The starting design is a nanobody directed at a thioredoxin domain-containing protein from Ignavigranum ruoffiae.

Target sequence: MDIIILGPVSQACMKLEQAIVKTVVKLGIDAHIMHNMDESEQRKYEELEPPILLINNQVVCSGHVPDQTEIESLLQEHVE

Starting nanobody, numbered sequentially along the chain: QVQLVESGGGLVQAGGSLRLSCAASGRIDDIDFVGWFRQAPGKEREFVAAIGWEYDLTYYADSVKGRFTISRDNAKNTVYLQMNSLKPEDTAVYYCAADLPDNPYSSGWNPDYWGQGTQVTVSS

In silico complex, binder last:
Amino acid sequence: MDIIILGPVSQACMKLEQAIVKTVVKLGIDAHIMHNMDESEQRKYEELEPPILLINNQVVCSGHVPDQTEIESLLQEHVE
Amino acid sequence: QVQLVESGGGLVQAGGSLRLSCAASGRIDDIDFVGWFRQAPGKEREFVAAIGWEYDLTYYADSVKGRFTISRDNAKNTVYLQMNSLKPEDTAVYYCAADLPDNPYSSGWNPDYWGQGTQVTVSS
Repeated sequence: MDIIILGPVSQACMKLEQAIVKTVVKLGIDAHIMHNMDESEQRKYEELEPPILLINNQVVCSGHVPDQTEIESLLQEHVE
Repeated sequence: QVQLVESGGGLVQAGGSLRLSCAASGRIDDIDFVGWFRQAPGKEREFVAAIGWEYDLTYYADSVKGRFTISRDNAKNTVYLQMNSLKPEDTAVYYCAADLPDNPYSSGWNPDYWGQGTQVTVSS
């Protein structure tokens, strides 16, 4: 499972990345987590507001930090 | 309440190194991130680096990537900033800062607690 937080070094992106790490550990998911700060990658999603959360190259939410229950649901939907 | 005490500042020649320490005390169990800001005379305070209190998540300003390393020692409740390859433009007062989990979301990182600051002076 590949997880990307797309956005700048910001309070929302930092808190989202930490919440993802906590949830991956809690659920025992094998995941690669990356915070991508590249503006050219962000431009591909020009109508979306950071943080932009991608799971396996699919945007699952943007513009806010989902709570732990929502994060668990999003991650579980992508577990095979 | 959380208290943050910086140490390790001083005068160093360009190309030199310093290690800053930030000792945290008080109600530290609720800290989310700890890190460093700096403020040069006549400039706005700017972000330098941050580290997660529980997880090894690190963040750096572009101006210090590859030169500065943030770390922590949980047994001592202390965060360190190893500053290598120092330049005159790194001259500033360096502030340790920390936030809580319920700190409101905003652009940038806006910590709840601040230290008193330690002076770093890099001579040419």

All structures and binding effects are computed estimates, untested by experiment. The nanobody sits mainly on the target's helical stretch from Gln11 to Val25. CDR3 surrounds target Gln11, while binder Asp32 and Asp99 form salt bridges with target Lys15. In CDR2, Tyr55, Leu57 and Tyr59 cover a strip that includes target Met14, Glu17 and Val21.

## Design 1: Y59M/Y105K

Binder Tyr59 packs against target Val9, Met14 and His35 and hydrogen-bonds to Glu17; binder Tyr105 lies against target Gln11, Ala12, Lys15 and Val65. With Y59M/Y105K in place, predicted binding is far weaker than for the starting design. No reliable pose emerges, possibly because flexible chains replace the rings poorly.

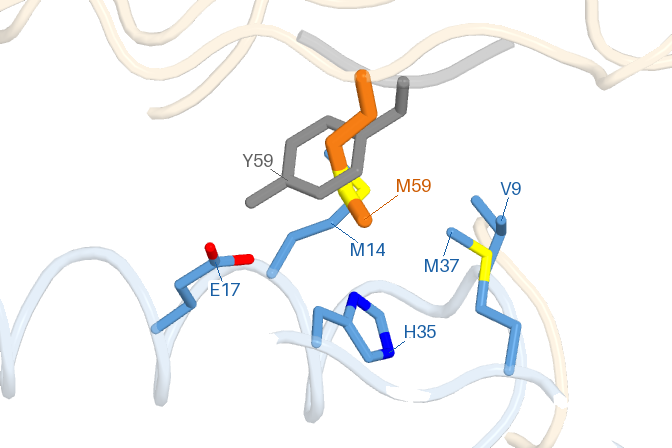
Y59M near target Val9, Met14, Glu17 and His35, with the old side chain gray, the new one orange and target residues blue. Here and below, any dashes link polar atoms that lie close in one sampled model; the description keeps to bonds found in a majority of the models.

## Design 2: I28T/S106T/P111L

Binder Ser106 grazes target Ser10, Gln11 and Ala12, while binder Ile28 and Pro111 make no lasting contact. Due to I28T/S106T/P111L, the modeled interaction is reinforced, and this design becomes the baseline. Leu111 now packs against target Gln11, a plausible but unisolated source of the gain. Binder Ala50 and Tyr55 reach target Met14 and Val25, respectively, although Asp32 loses its salt bridge to target Lys15.

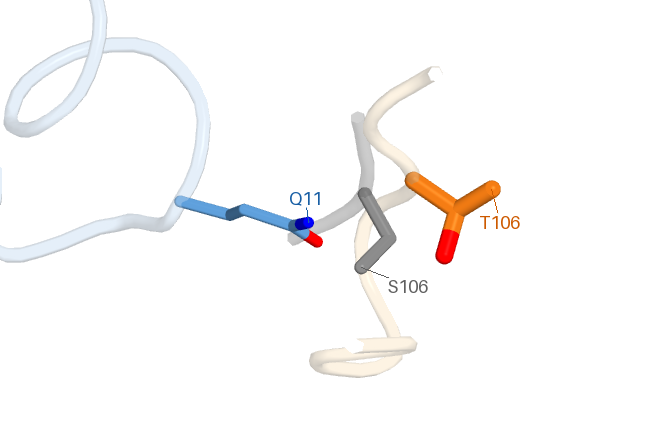
S106T beside target Gln11.

## Design 3: D32S/L57H

D32S/L57H replaces an aspartate that touches target Gln18 and pairs with Lys22, and a leucine resting on target Glu17 and Val21. This binder is predicted to bind far more weakly than the baseline. Its placement is uncertain, but polar histidine may be a poor partner for target Val21.

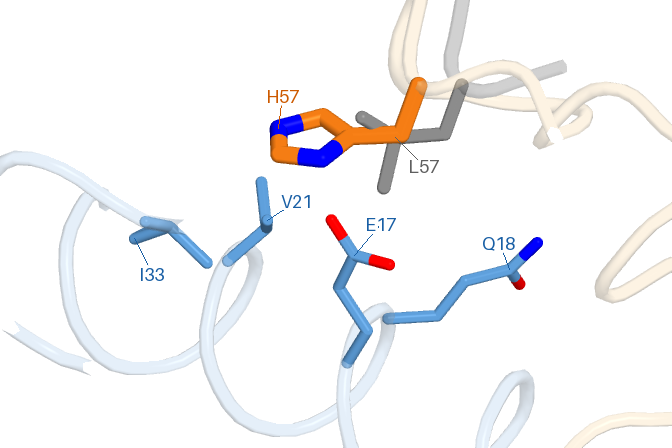
L57H near target Glu17, Gln18 and Val21.

## Design 4: L100F/N110F/L111D

Binder Leu100 and Asn110 make backbone hydrogen bonds to target Lys15 and Gln11, respectively, and Leu111 leans on that glutamine. Weaker binding is computed for L100F/N110F/L111D. Phe100 keeps its backbone bond, but Phe110 and Asp111 both lose target Gln11, which probably accounts for the decline.

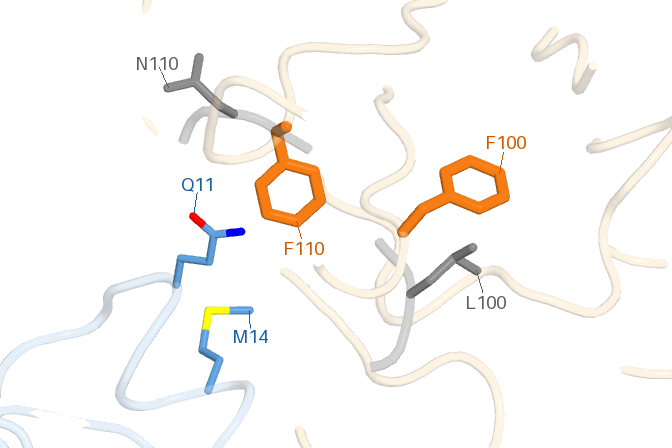
L100F/N110F with target Gln11 and Met14.

## Design 5: D99Y/Y105L

Binder Asp99 bonds to target Gln11 and Lys15; binder Tyr105 packs nearby and hydrogen-bonds to the backbone of target Val65. With D99Y/Y105L in place, expected binding is much weaker than for the baseline. There is no dependable pose; removing a charge pair and a ring together is a likely cause.

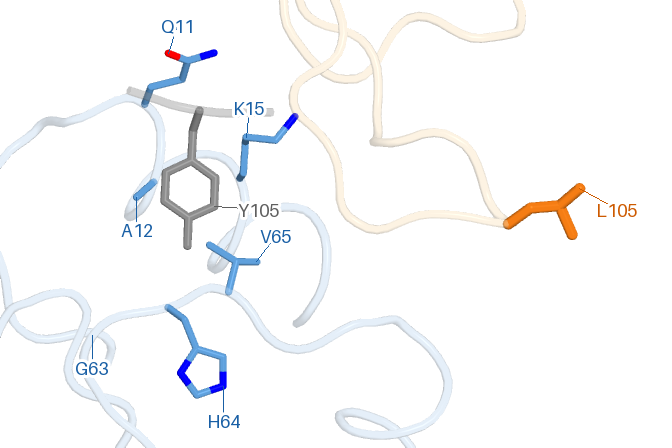
Y105L, overlaid on the baseline pose, near target Gln11, Ala12, Lys15 and Val65.

## Design 6: D99Q/N103W

Binder Asp99 and Asn103 both engage target Lys15, through a salt bridge and a backbone hydrogen bond, respectively. Due to D99Q/N103W, the predicted interaction is undermined. Neutral Gln99 still bonds to target Gln11 but cannot form the salt bridge, and Trp103 only brushes the lysine. The looser hold on target Lys15 may explain the result.

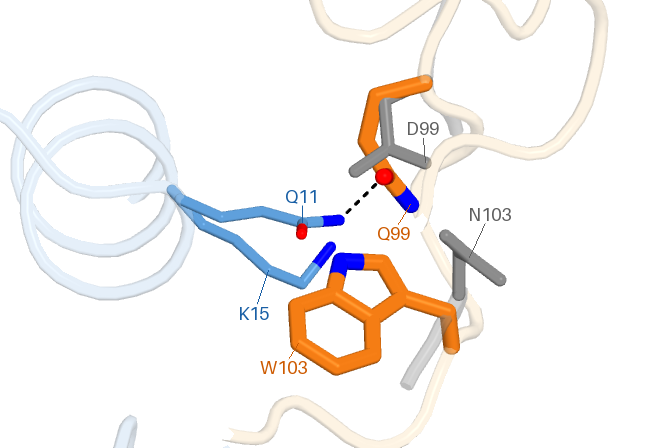
D99Q/N103W with target Gln11 and Lys15.

## Design 7: D32L/N103D/W109F

D32L/N103D/W109F alters the aspartate at target Gln18 and Lys22, the asparagine at target Lys15, and a tryptophan spanning target Val9, Ser10, Gln11 and Met14. This binder is expected to bind far more weakly than the baseline. Leu32 meets target Lys15, Asp103 hardly reaches it, and Phe109 retains only target Met14. The smaller ring seems unable to cover this patch, though the other substitutions may contribute.

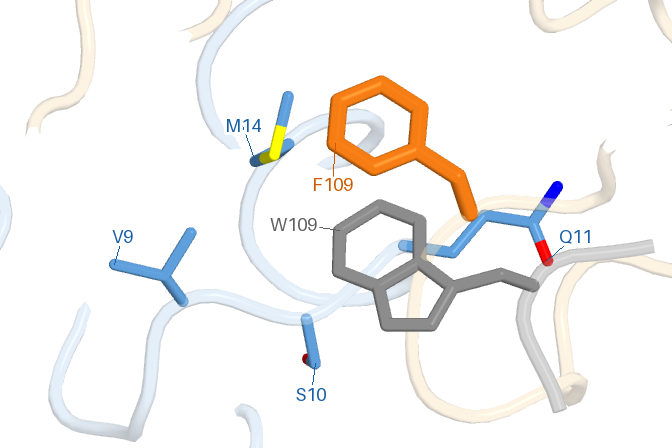
W109F with target Val9, Ser10, Gln11 and Met14.

## Design 8: D32Y/N103Q

Binder Asp32 pairs with target Lys22, and binder Asn103 makes a backbone bond to target Lys15. The computed result for D32Y/N103Q is weaker binding. Tyr32 settles against target Lys15, Gln18 and Ala19, but binder Gln103 and Pro101 lose their backbone bonds to that lysine, suggesting that CDR3 is disturbed.

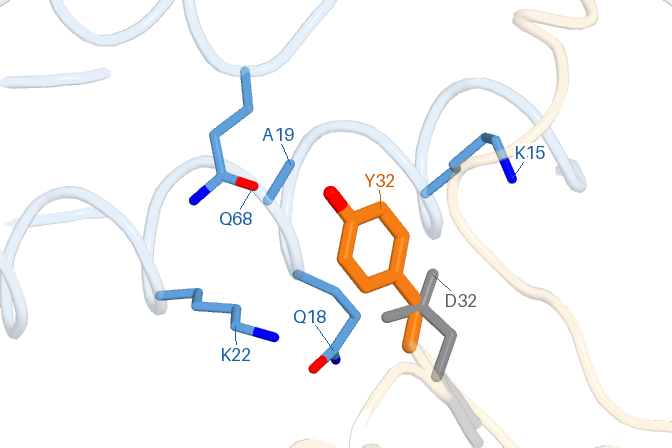
D32Y near target Lys15, Gln18, Ala19 and Lys22.

## Design 9: D102W/W109M

Binder Asp102 skims target Lys15, and binder Trp109 covers target Val9, Ser10, Gln11 and Met14. With D102W/W109M in place, modeled binding is weaker than for the baseline. Trp102 adds no firm contact and Met109 merely grazes target Gln11, again suggesting that position 109 needs the broad indole ring.

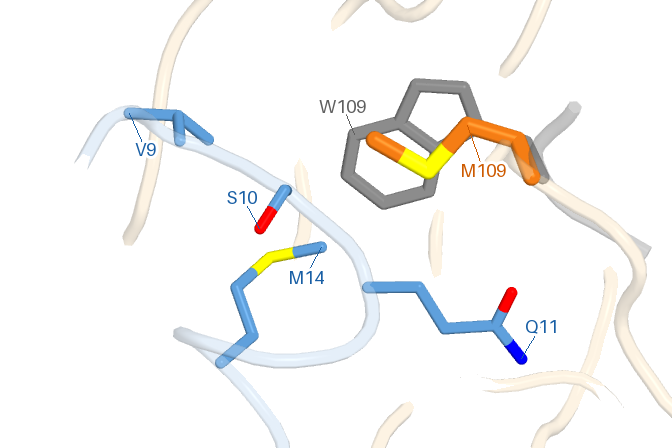
W109M with target Val9, Ser10, Gln11 and Met14.

## Design 10: P101E/N110S

Binder Pro101 and Asn110 make backbone hydrogen bonds to target Lys15 and Gln11, respectively. Due to P101E/N110S, the predicted interaction is reinforced, and both substitutions join the baseline. Glu101 forms a salt bridge with target Lys22, and Ser110 keeps the bond to target Gln11. Binder Tyr105 trades packing for a backbone bond to that glutamine, Thr106 bonds to the backbone of target Ala12, and Asp32 regains target Lys15. Better charge pairing and a reseated loop may both help.

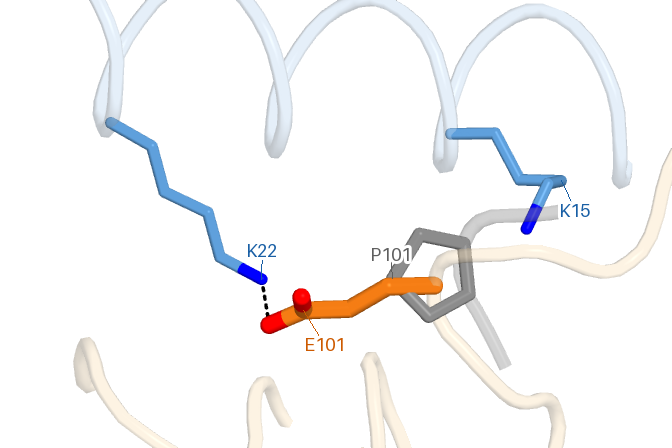
P101E with target Lys15 and Lys22.

## Design 11: Y59F/Y105F

Y59F/Y105F removes the hydroxyls of binder Tyr59, which hydrogen-bonds to target Glu17 and Gln18, and binder Tyr105, which makes a backbone bond to target Gln11. This binder is predicted to bind more weakly than the baseline. Phe59 keeps its packing without the hydrogen bonds, while Phe105 moves against target Ala12 and binder Thr106 loses its hold there. Either change could be responsible.

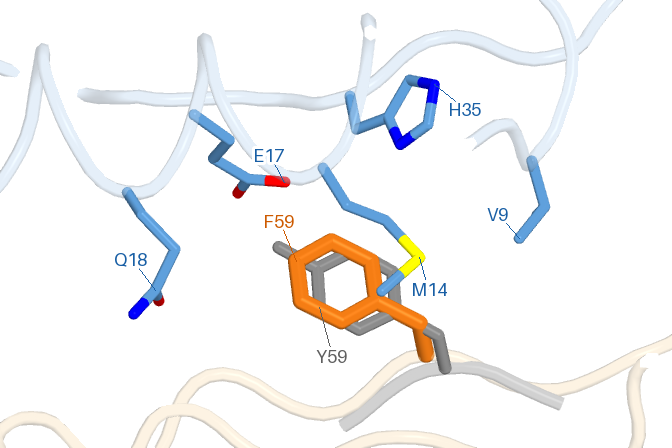
Y59F near target Met14, Glu17 and Gln18.

## Design 12: F33H/Y59V

Binder Phe33 and Tyr59 both press against target Met14. Much weaker binding is computed for F33H/Y59V. No trustworthy pose results, but a more polar ring and a short valine would plausibly leave the methionine poorly covered.

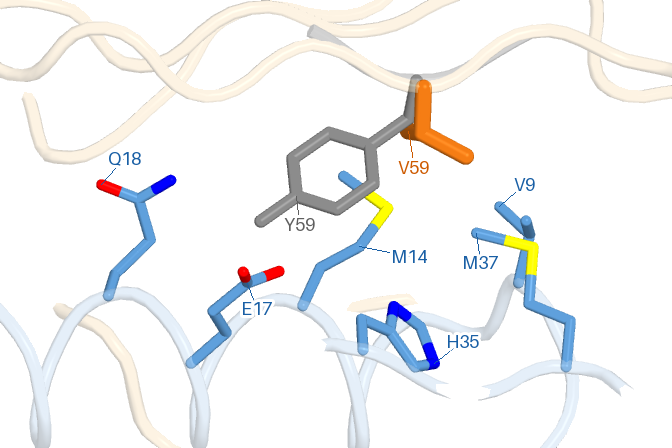
Y59V, overlaid on the baseline pose, near target Val9, Met14 and Glu17.

## Design 13: E101D/W109Y

Binder Glu101 pairs with target Lys22, and binder Trp109 lies across target Val9, Ser10, Gln11 and Met14. With E101D/W109Y in place, predicted binding is far weaker than for the baseline. The pose is unresolved; shorter reach at position 101 and less ring surface at 109 are both possible causes.

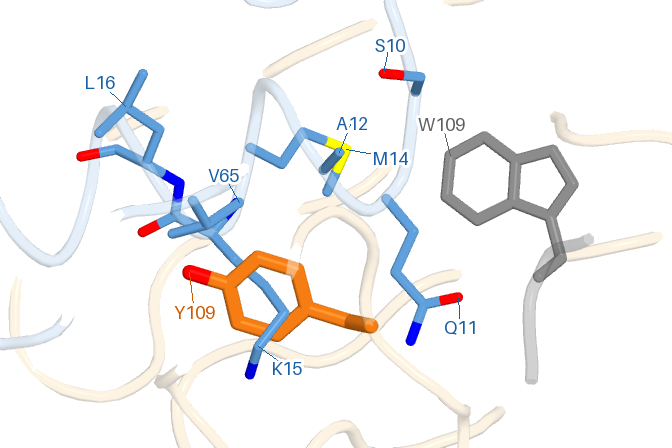
W109Y, overlaid on the baseline pose, near target Ser10, Gln11, Met14 and Lys15.

## Design 14: L57R/W109Y

Binder Leu57 rests on target Glu17, while Trp109 covers the patch around target Gln11. Due to L57R/W109Y, the modeled interaction is severely undermined. The nanobody adopts a different pose, with Arg57 at target Gly28 and Tyr109 at target Lys15 and Val65. One or both original side chains apparently help set its orientation.

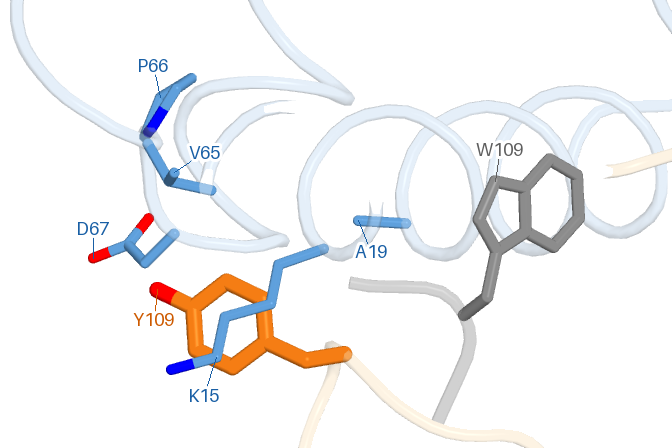
W109Y near target Lys15 and Val65, with the baseline binder overlaid on the new pose.

## Design 15: D32G/Y55F

D32G/Y55F replaces an aspartate salt-bridged to target Lys15 and Lys22 and a tyrosine lying on target Val21, Lys22 and Val25. This binder is predicted to bind more strongly than the baseline and replaces it. Gly32 only brushes target Gln18, Phe55 keeps the same packing, and binder Ser107 gains a backbone bond to target Gln11. Phenylalanine may suit the valines better, and Asp32 may be dispensable because binder Asp99 and Glu101 already pair with those lysines.

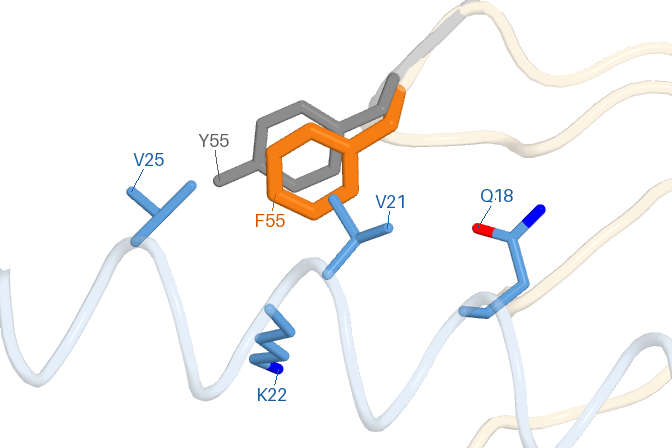
Y55F near target Val21, Lys22 and Val25.

## Design 16: L57P/Y59G/S107E

Binder Leu57 and Tyr59 together cover target Val9, Met14, Glu17, Gln18 and Val21, and binder Ser107 bonds to target Gln11. The computed result for L57P/Y59G/S107E is far weaker binding. No convincing pose remains; proline and glycine probably remove much of the CDR2 contact surface and may distort its backbone.

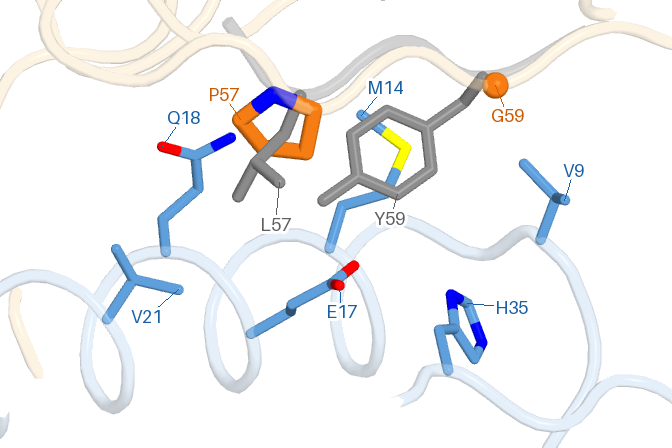
L57P/Y59G, overlaid on the baseline pose, near target Met14, Glu17 and Val21.

## What the target favors

Design 15 is the best overall, carrying I28T/D32G/Y55F/P101E/S106T/N110S/P111L. Its predicted binding is far stronger than that of the starting design, with moderate confidence in the modeled interface.

Final sequence: QVQLVESGGGLVQAGGSLRLSCAASGRTDDIGFVGWFRQAPGKEREFVAAIGWEFDLTYYADSVKGRFTISRDNAKNTVYLQMNSLKPEDTAVYYCAADLEDNPYTSGWSLDYWGQGTQVTVSS

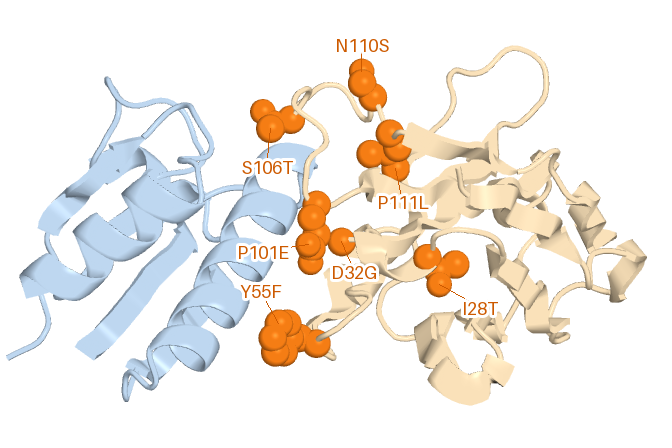
The final complex, with the target pale blue, the binder pale orange and side chains that differ from the start as orange spheres.

Because every substitution is tested alongside others, preferences at single positions are inferences. The predictions favor aromatic cover for target Met14 from binder Phe33, Phe47, Tyr59 and Trp109, with the tyrosine also hydrogen-bonding to target Glu17. They favor nonpolar Phe55 and Leu57 around target Val21, and acidic Asp99 and Glu101 opposite target Lys15 and Lys22. Around target Gln11, they favor a close-fitting CDR3, with backbone bonds from Tyr105, Ser107 and a small polar residue at 110, and packing from Leu111. Binder position 32 needs no side chain in this setting.

The predictions argue against shrinking binder Trp109, replacing Tyr59 or Tyr105, removing the charge at 99, placing polar residues or proline at 57, or loosening the CDR3 backbone bonds to target Gln11.